User: The target is competence protein ComK from Gracilibacillus.

Target sequence: MTKMQKNKPYRITANTLAILPKFDIEYASTIIEMSDQLVRKEKPIDIIKENCLHYGASYEGRRASIIYHLDFQQKTPIPISPEQEIYSFPSKSPAAEDCSWLFVHGITEIKEERGLTAVYLVNGEKLVTGISVHILREQWRRAGVCQLMLRLDSF

Starting nanobody: QVQLVESGGGLVQAGGSLTLSCVASGRTSSIYFMGWFRQAPGKEREFVAAIFTSLGVTNYADSVKGRFTISRDDAKNTVYLQMNSLKPEETAVYYCAAQDTPRDPEKPKNYDYWGQGTQVTVSS

Structures and binding changes alike come from a computational model, not from measurement.

Numbering sequentially along each chain, the first variant swaps the binder's P to I at position 102 and D to L at position 104. Is it a better binder?

Expert: No, it is predicted to be far poorer. In the starting CDR3, P102 and D104 form backbone hydrogen bonds with target V128 and K126, and D104 adds a salt bridge to K126. The variant cannot be placed reliably, so the cause is uncertain. The starting design remains the reference.

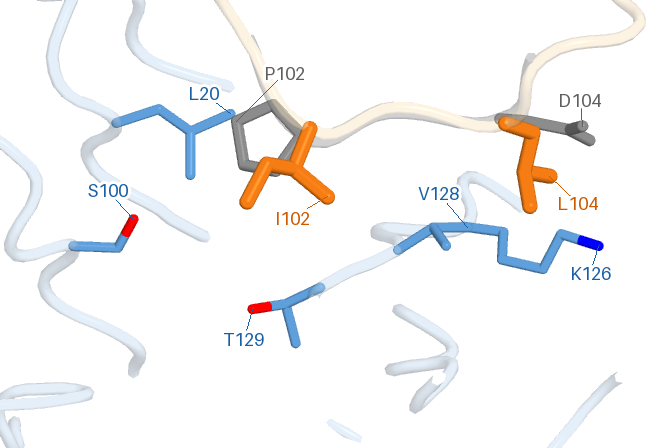
Swaps at 102 and 104 overlaid on the starting pose near target K126 and V128, with old side chains gray, new ones orange and target residues blue. These views use one predicted model apiece and draw its polar contacts as dashes; a bond that most other predictions lack is treated as absent in the text.

User: How does F to S at position 52 affect the favourability of binding?

Expert: Predicted favourability is about the same. This CDR2 position stops packing against target L116 and G130, while binder S30 gains a possibly compensating hydrogen bond to target F23's backbone. The swap is not kept.

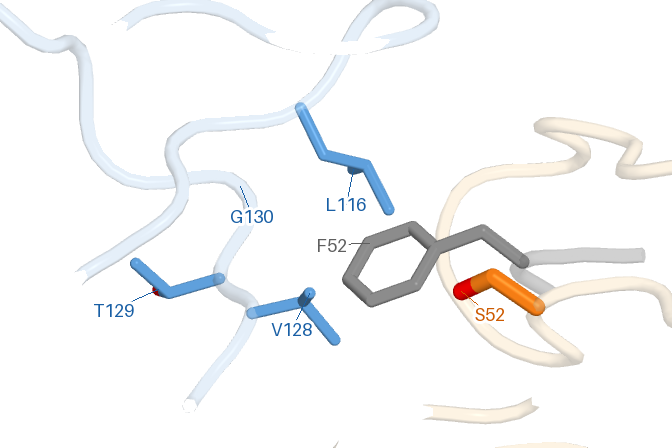
F to S at position 52, near target L116 and G130.

User: Do S to I at position 30 and R to L at position 103 destabilize the association?

Expert: No, the modelled association becomes more stable, making this the reference. In CDR1, I30 keeps serine's contact with target F23, which binder Y32 and D100 now also touch. L103 gives up arginine's hydrogen bond to target Q37 and salt bridge to E125 but still rests against L20. Both swaps plausibly suit their nonpolar neighbours, though neither is isolated here.

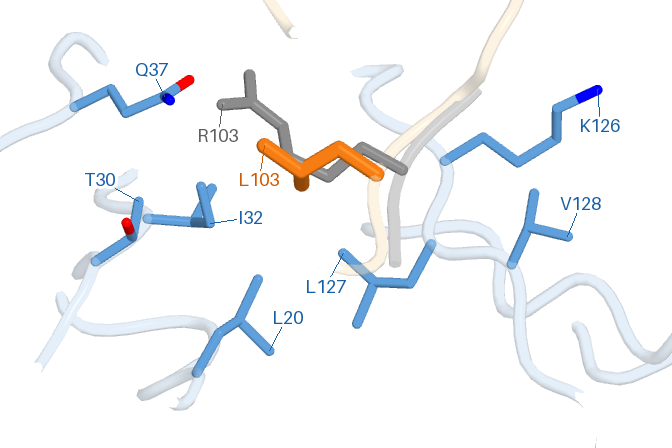
R to L at position 103, near target L20 and Q37.

User: How does F to S at position 52 alter the interaction in this reference?

Expert: The predicted interaction is diminished, so F52 stays. Serine only grazes target L116, where the ring covers L116 and G130. New contacts from binder L55, V57 and L103 apparently cannot compensate. The cost of a swap can depend on its background.

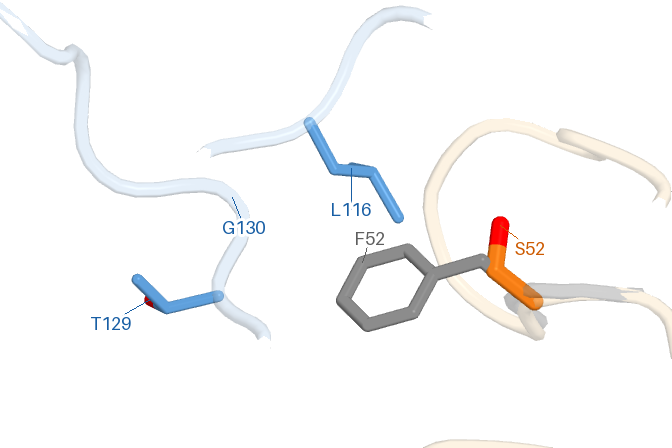
F to S at position 52, near target L116, T129 and G130.

User: I to S at position 30 with F to S at position 52 would impair recognition. True?

Expert: True, predicted recognition is greatly impaired, and the reference stands. S52 has no lasting target contact. S30 still touches target F23 and bonds to its backbone, but binder D100 stops packing there. The drop exceeds that for S52 alone, suggesting that isoleucine's bulk helps at 30.

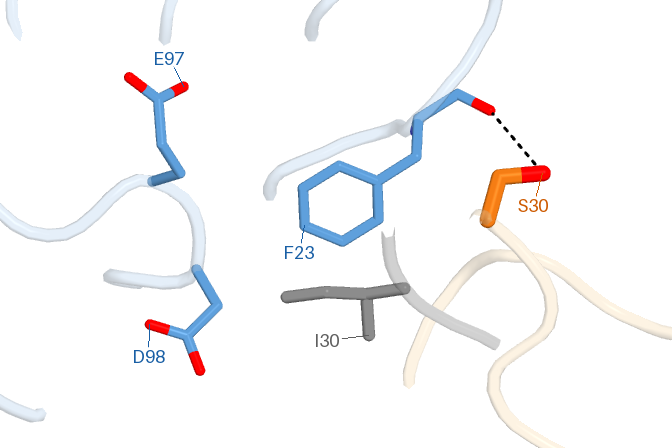
I to S at position 30, near target F23.

User: Would F to Y at position 52 and P to Y at position 105 be an upgrade?

Expert: Yes, a predicted upgrade, and both enter the reference. Y52 retains the packing on target L116 and G130, adds T129 and hydrogen-bonds to G130's backbone. In CDR3, Y105 keeps proline's contact with target V128 and adds a hydrogen bond to R114. Tyrosine's pairing of ring and hydroxyl may suit both sites, though their shares are unknown.

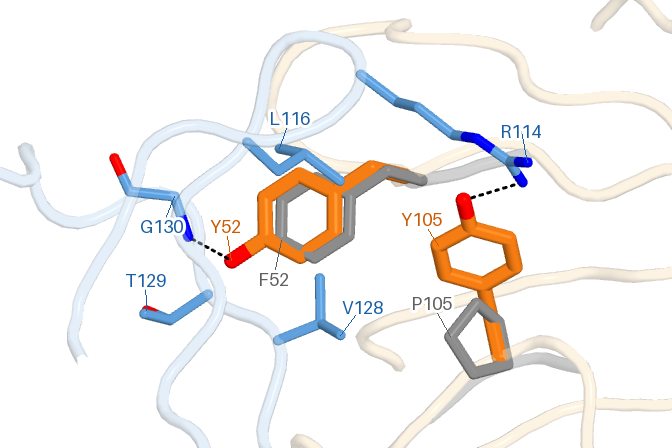
Swaps to tyrosine at 52 and 105, near target R114, L116, V128 and G130.

User: Do Y to H at position 32 and L to I at position 103 make a better binder?

Expert: No, a far poorer one is predicted, so neither is kept. H32 loses tyrosine's CDR1 contact with target F23. I103 leaves target L20 and merely brushes nearby residues, perhaps because it branches closer to the backbone. Either loss could be responsible.

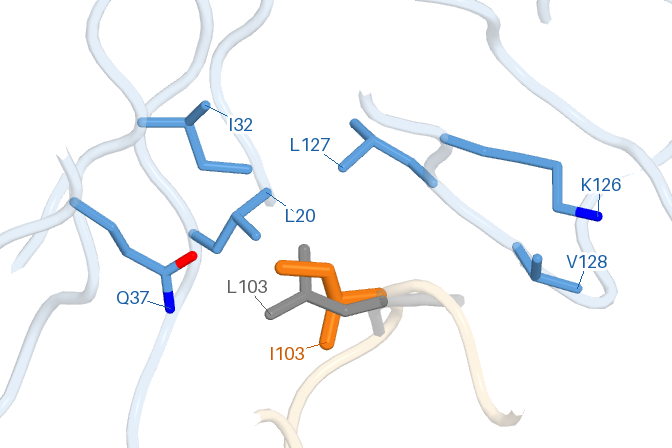
L to I at position 103, near target L20 and I32.

User: What does Y to N at position 105 do to the favourability of binding?

Expert: It goes down in the model, so Y105 stays. Asparagine loses the hydrogen bond to target R114 and scarcely reaches V128. A short polar side chain apparently cannot span both.

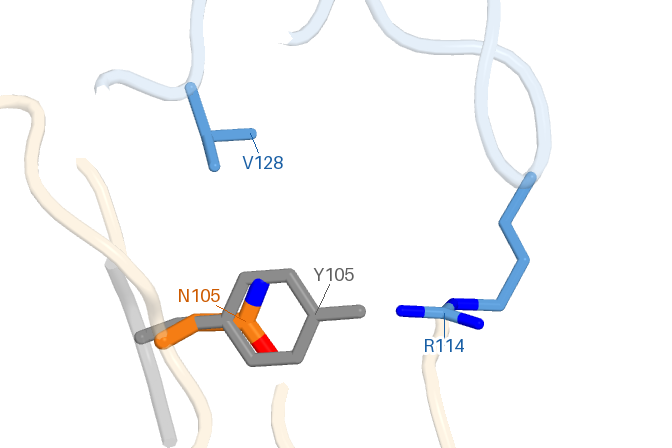
Y to N at position 105, near target R114 and V128.

User: Do L to M at position 55 and L to P at position 103 make the association less stable?

Expert: Yes, predicted stability falls sharply, and both are dropped. In CDR2, M55 settles against target G130, which leucine only skims, but P103 loses target L20. Proline may also distort CDR3, though this pair cannot separate the effects.

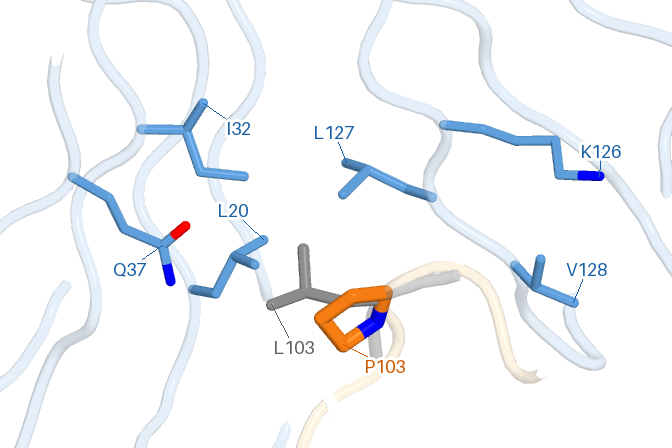
L to P at position 103, near target L20 and V128.

User: How do N to D at position 59 and Y to K at position 113 alter the interaction?

Expert: They leave the computed interaction essentially unaltered, and the reference stands. In CDR2, D59 trades a hydrogen bond to target R114's backbone for a salt bridge, while binder E106 loses its own bridge to R114, perhaps cancelling the gain. Binder position 113 makes only marginal contact either way.

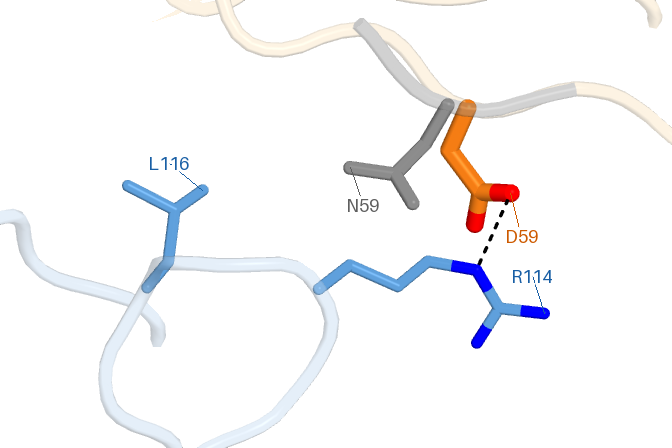
N to D at position 59, near target R114.

User: D to V at position 100 would impair recognition. True?

Expert: Not true; predicted recognition improves, and V100 joins the reference. This CDR3 position loses its salt bridge to target K22 but still packs on F23, now with a backbone-to-backbone hydrogen bond. Binder T101 and P102 gain contacts with target P21, and binder Y113 bonds to target D24. Valine probably suits the F23 ring, and removing a negative charge near D24 may help.

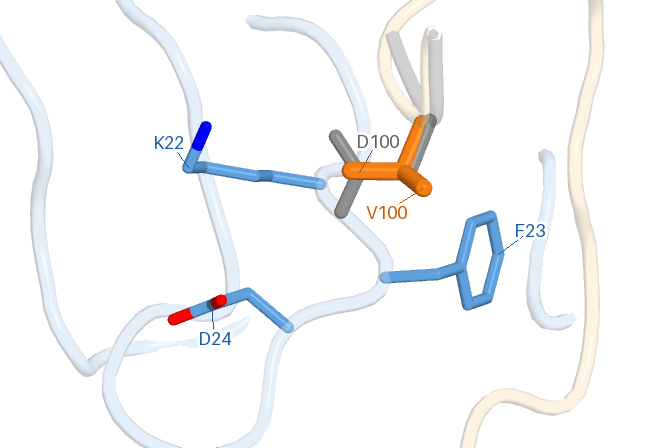
D to V at position 100, near target K22, F23 and D24.

User: Suppose the swaps are N to V at position 59 and D to L at position 112. An upgrade?

Expert: No, a predicted downgrade, so neither stays. V59 touches target R114 without asparagine's hydrogen bond. In CDR3, L112 exchanges a salt bridge with target K22 for packing against D24. Nonpolar side chains seem a poor match for one or both charged sites.

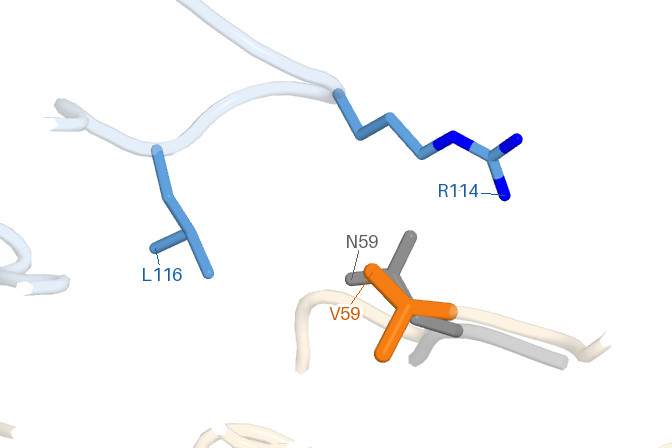
N to V at position 59, near target R114 and L116.

User: Is the variant with L to A at position 103 a better binder?

Expert: No, it is computed to be far poorer, so L103 stays. Alanine loses target L20 and only grazes the K126 to V128 strand. Isoleucine and proline also miss L20, and this single swap suggests that reaching it matters greatly.

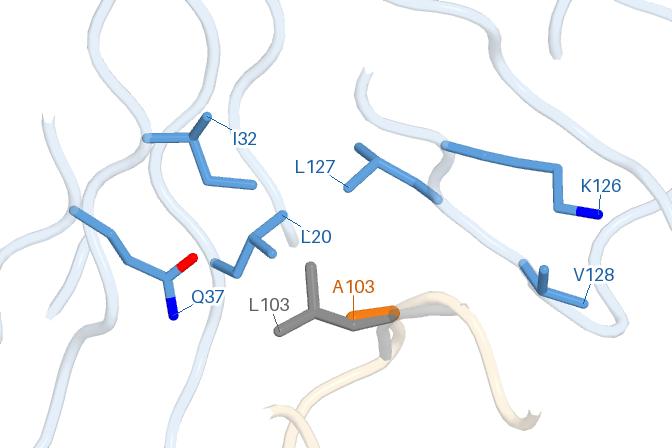
L to A at position 103, near target L20 and L127.

User: How do V to I at position 57 and Y to I at position 105 affect favourability?

Expert: Predicted favourability drops steeply, and the reference holds. Binder V57 normally lies against target G115 and L116, while binder Y105 spans target R114 and V128. No dependable binding arrangement emerges for the variant, so contacts cannot explain the loss.

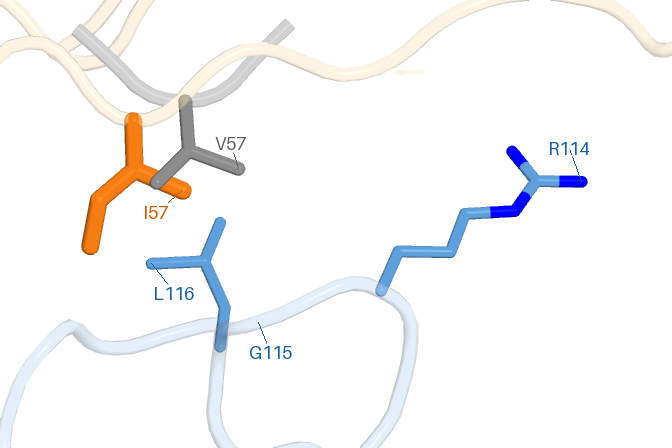
V to I at position 57, near target G115 and L116.

User: Does L to M at position 55 alone destabilize the association?

Expert: No, modelled stability is about the same, and leucine is retained. Both side chains rest on target G130. This points to P103 as the likelier problem in the earlier pair.

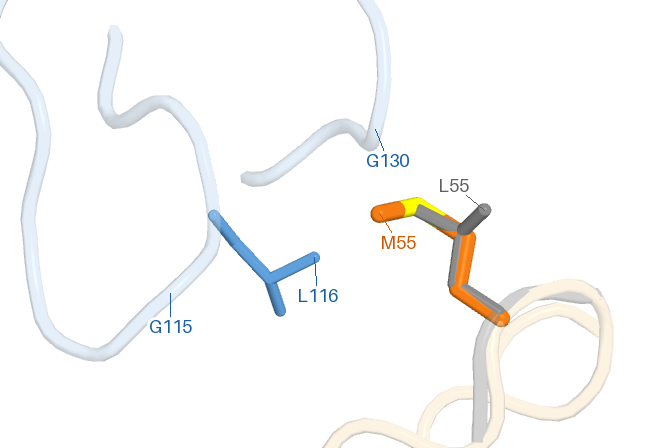
L to M at position 55, near target G130.

User: How do Y to G at position 32 and D to Y at position 104 change the interaction?

Expert: It is greatly diminished in the prediction, so both are discarded. Glycine removes the ring lying against target F23. Y104 preserves the backbone bond and packing with target K126 but lacks the charge for a salt bridge. Either loss, or both, could matter.

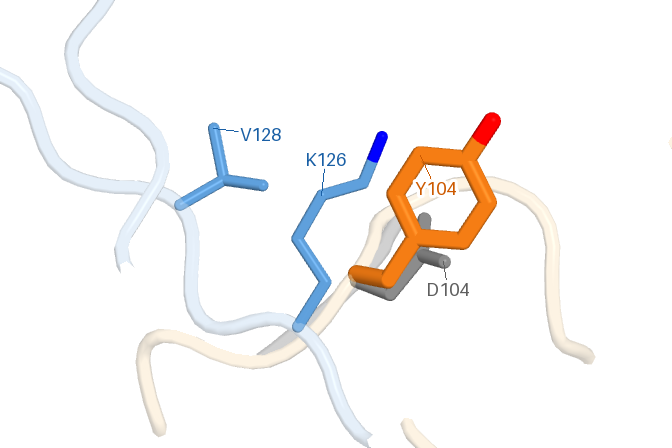
D to Y at position 104, near target K126 and V128.

User: Y to N at position 52 with T to S at position 101 would impair recognition. True?

Expert: True, recognition is expected to suffer, and the reference is unchanged. N52 retains target L116 but loses T129 and G130. S101 still bonds to target P21's backbone, yet loses threonine's packing on L20 and T30 and its hydrogen bond to T30. The smaller side chains probably leave surface uncovered.

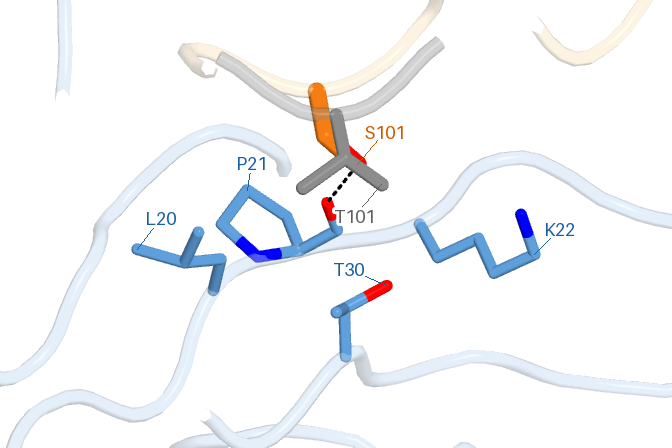
T to S at position 101, near target L20, P21 and T30.

User: Would Y to N at position 52 with V to R at position 100 be an upgrade?

Expert: No, a large predicted downgrade, and neither is kept. N52 again holds only target L116. R100 touches target F23 without valine's backbone bond, while binder Y32 and T101 lose their contacts with target F23 and T30, respectively. Arginine's length, or its charge near target K22, may unsettle the loop, but it is not tested alone.

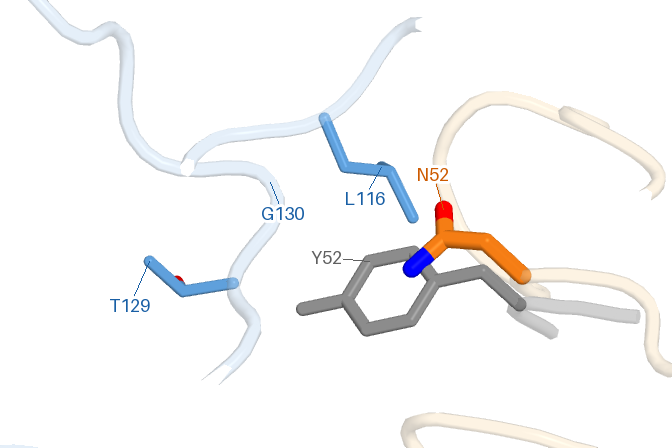
Y to N at position 52, near target L116, T129 and G130.

User: Which design is best overall, and what does this target want?

Expert: The reference carrying I30, Y52, V100, L103 and Y105 is predicted to bind far better than the start.

Final sequence: QVQLVESGGGLVQAGGSLTLSCVASGRTSIIYFMGWFRQAPGKEREFVAAIYTSLGVTNYADSVKGRFTISRDDAKNTVYLQMNSLKPEETAVYYCAAQVTPLDYEKPKNYDYWGQGTQVTVSS

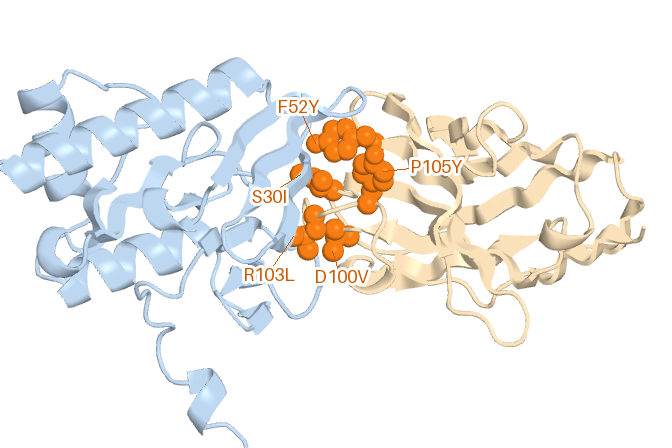
The final complex, with the target pale blue, the binder pale orange and side chains that differ from the start as orange spheres.

The predictions favor nonpolar packing around target F23, supplied by binder I30, Y32 and V100, and against target L20, supplied by binder L103 and T101. They favor tyrosines at binder positions 52 and 105, which combine packing on target L116 and V128 with hydrogen bonds to G130 and R114.

The favored design also keeps acidic D104 and D112 opposite target K126 and K22, although their value is inferred only from paired swaps. Binder position 55 accepts leucine or methionine.

The predictions argue against shrinking binder positions 30, 52, 103 or 105. Less certainly, they disfavor isoleucine or proline at 103, arginine at 100, and giving up the tyrosine at 32.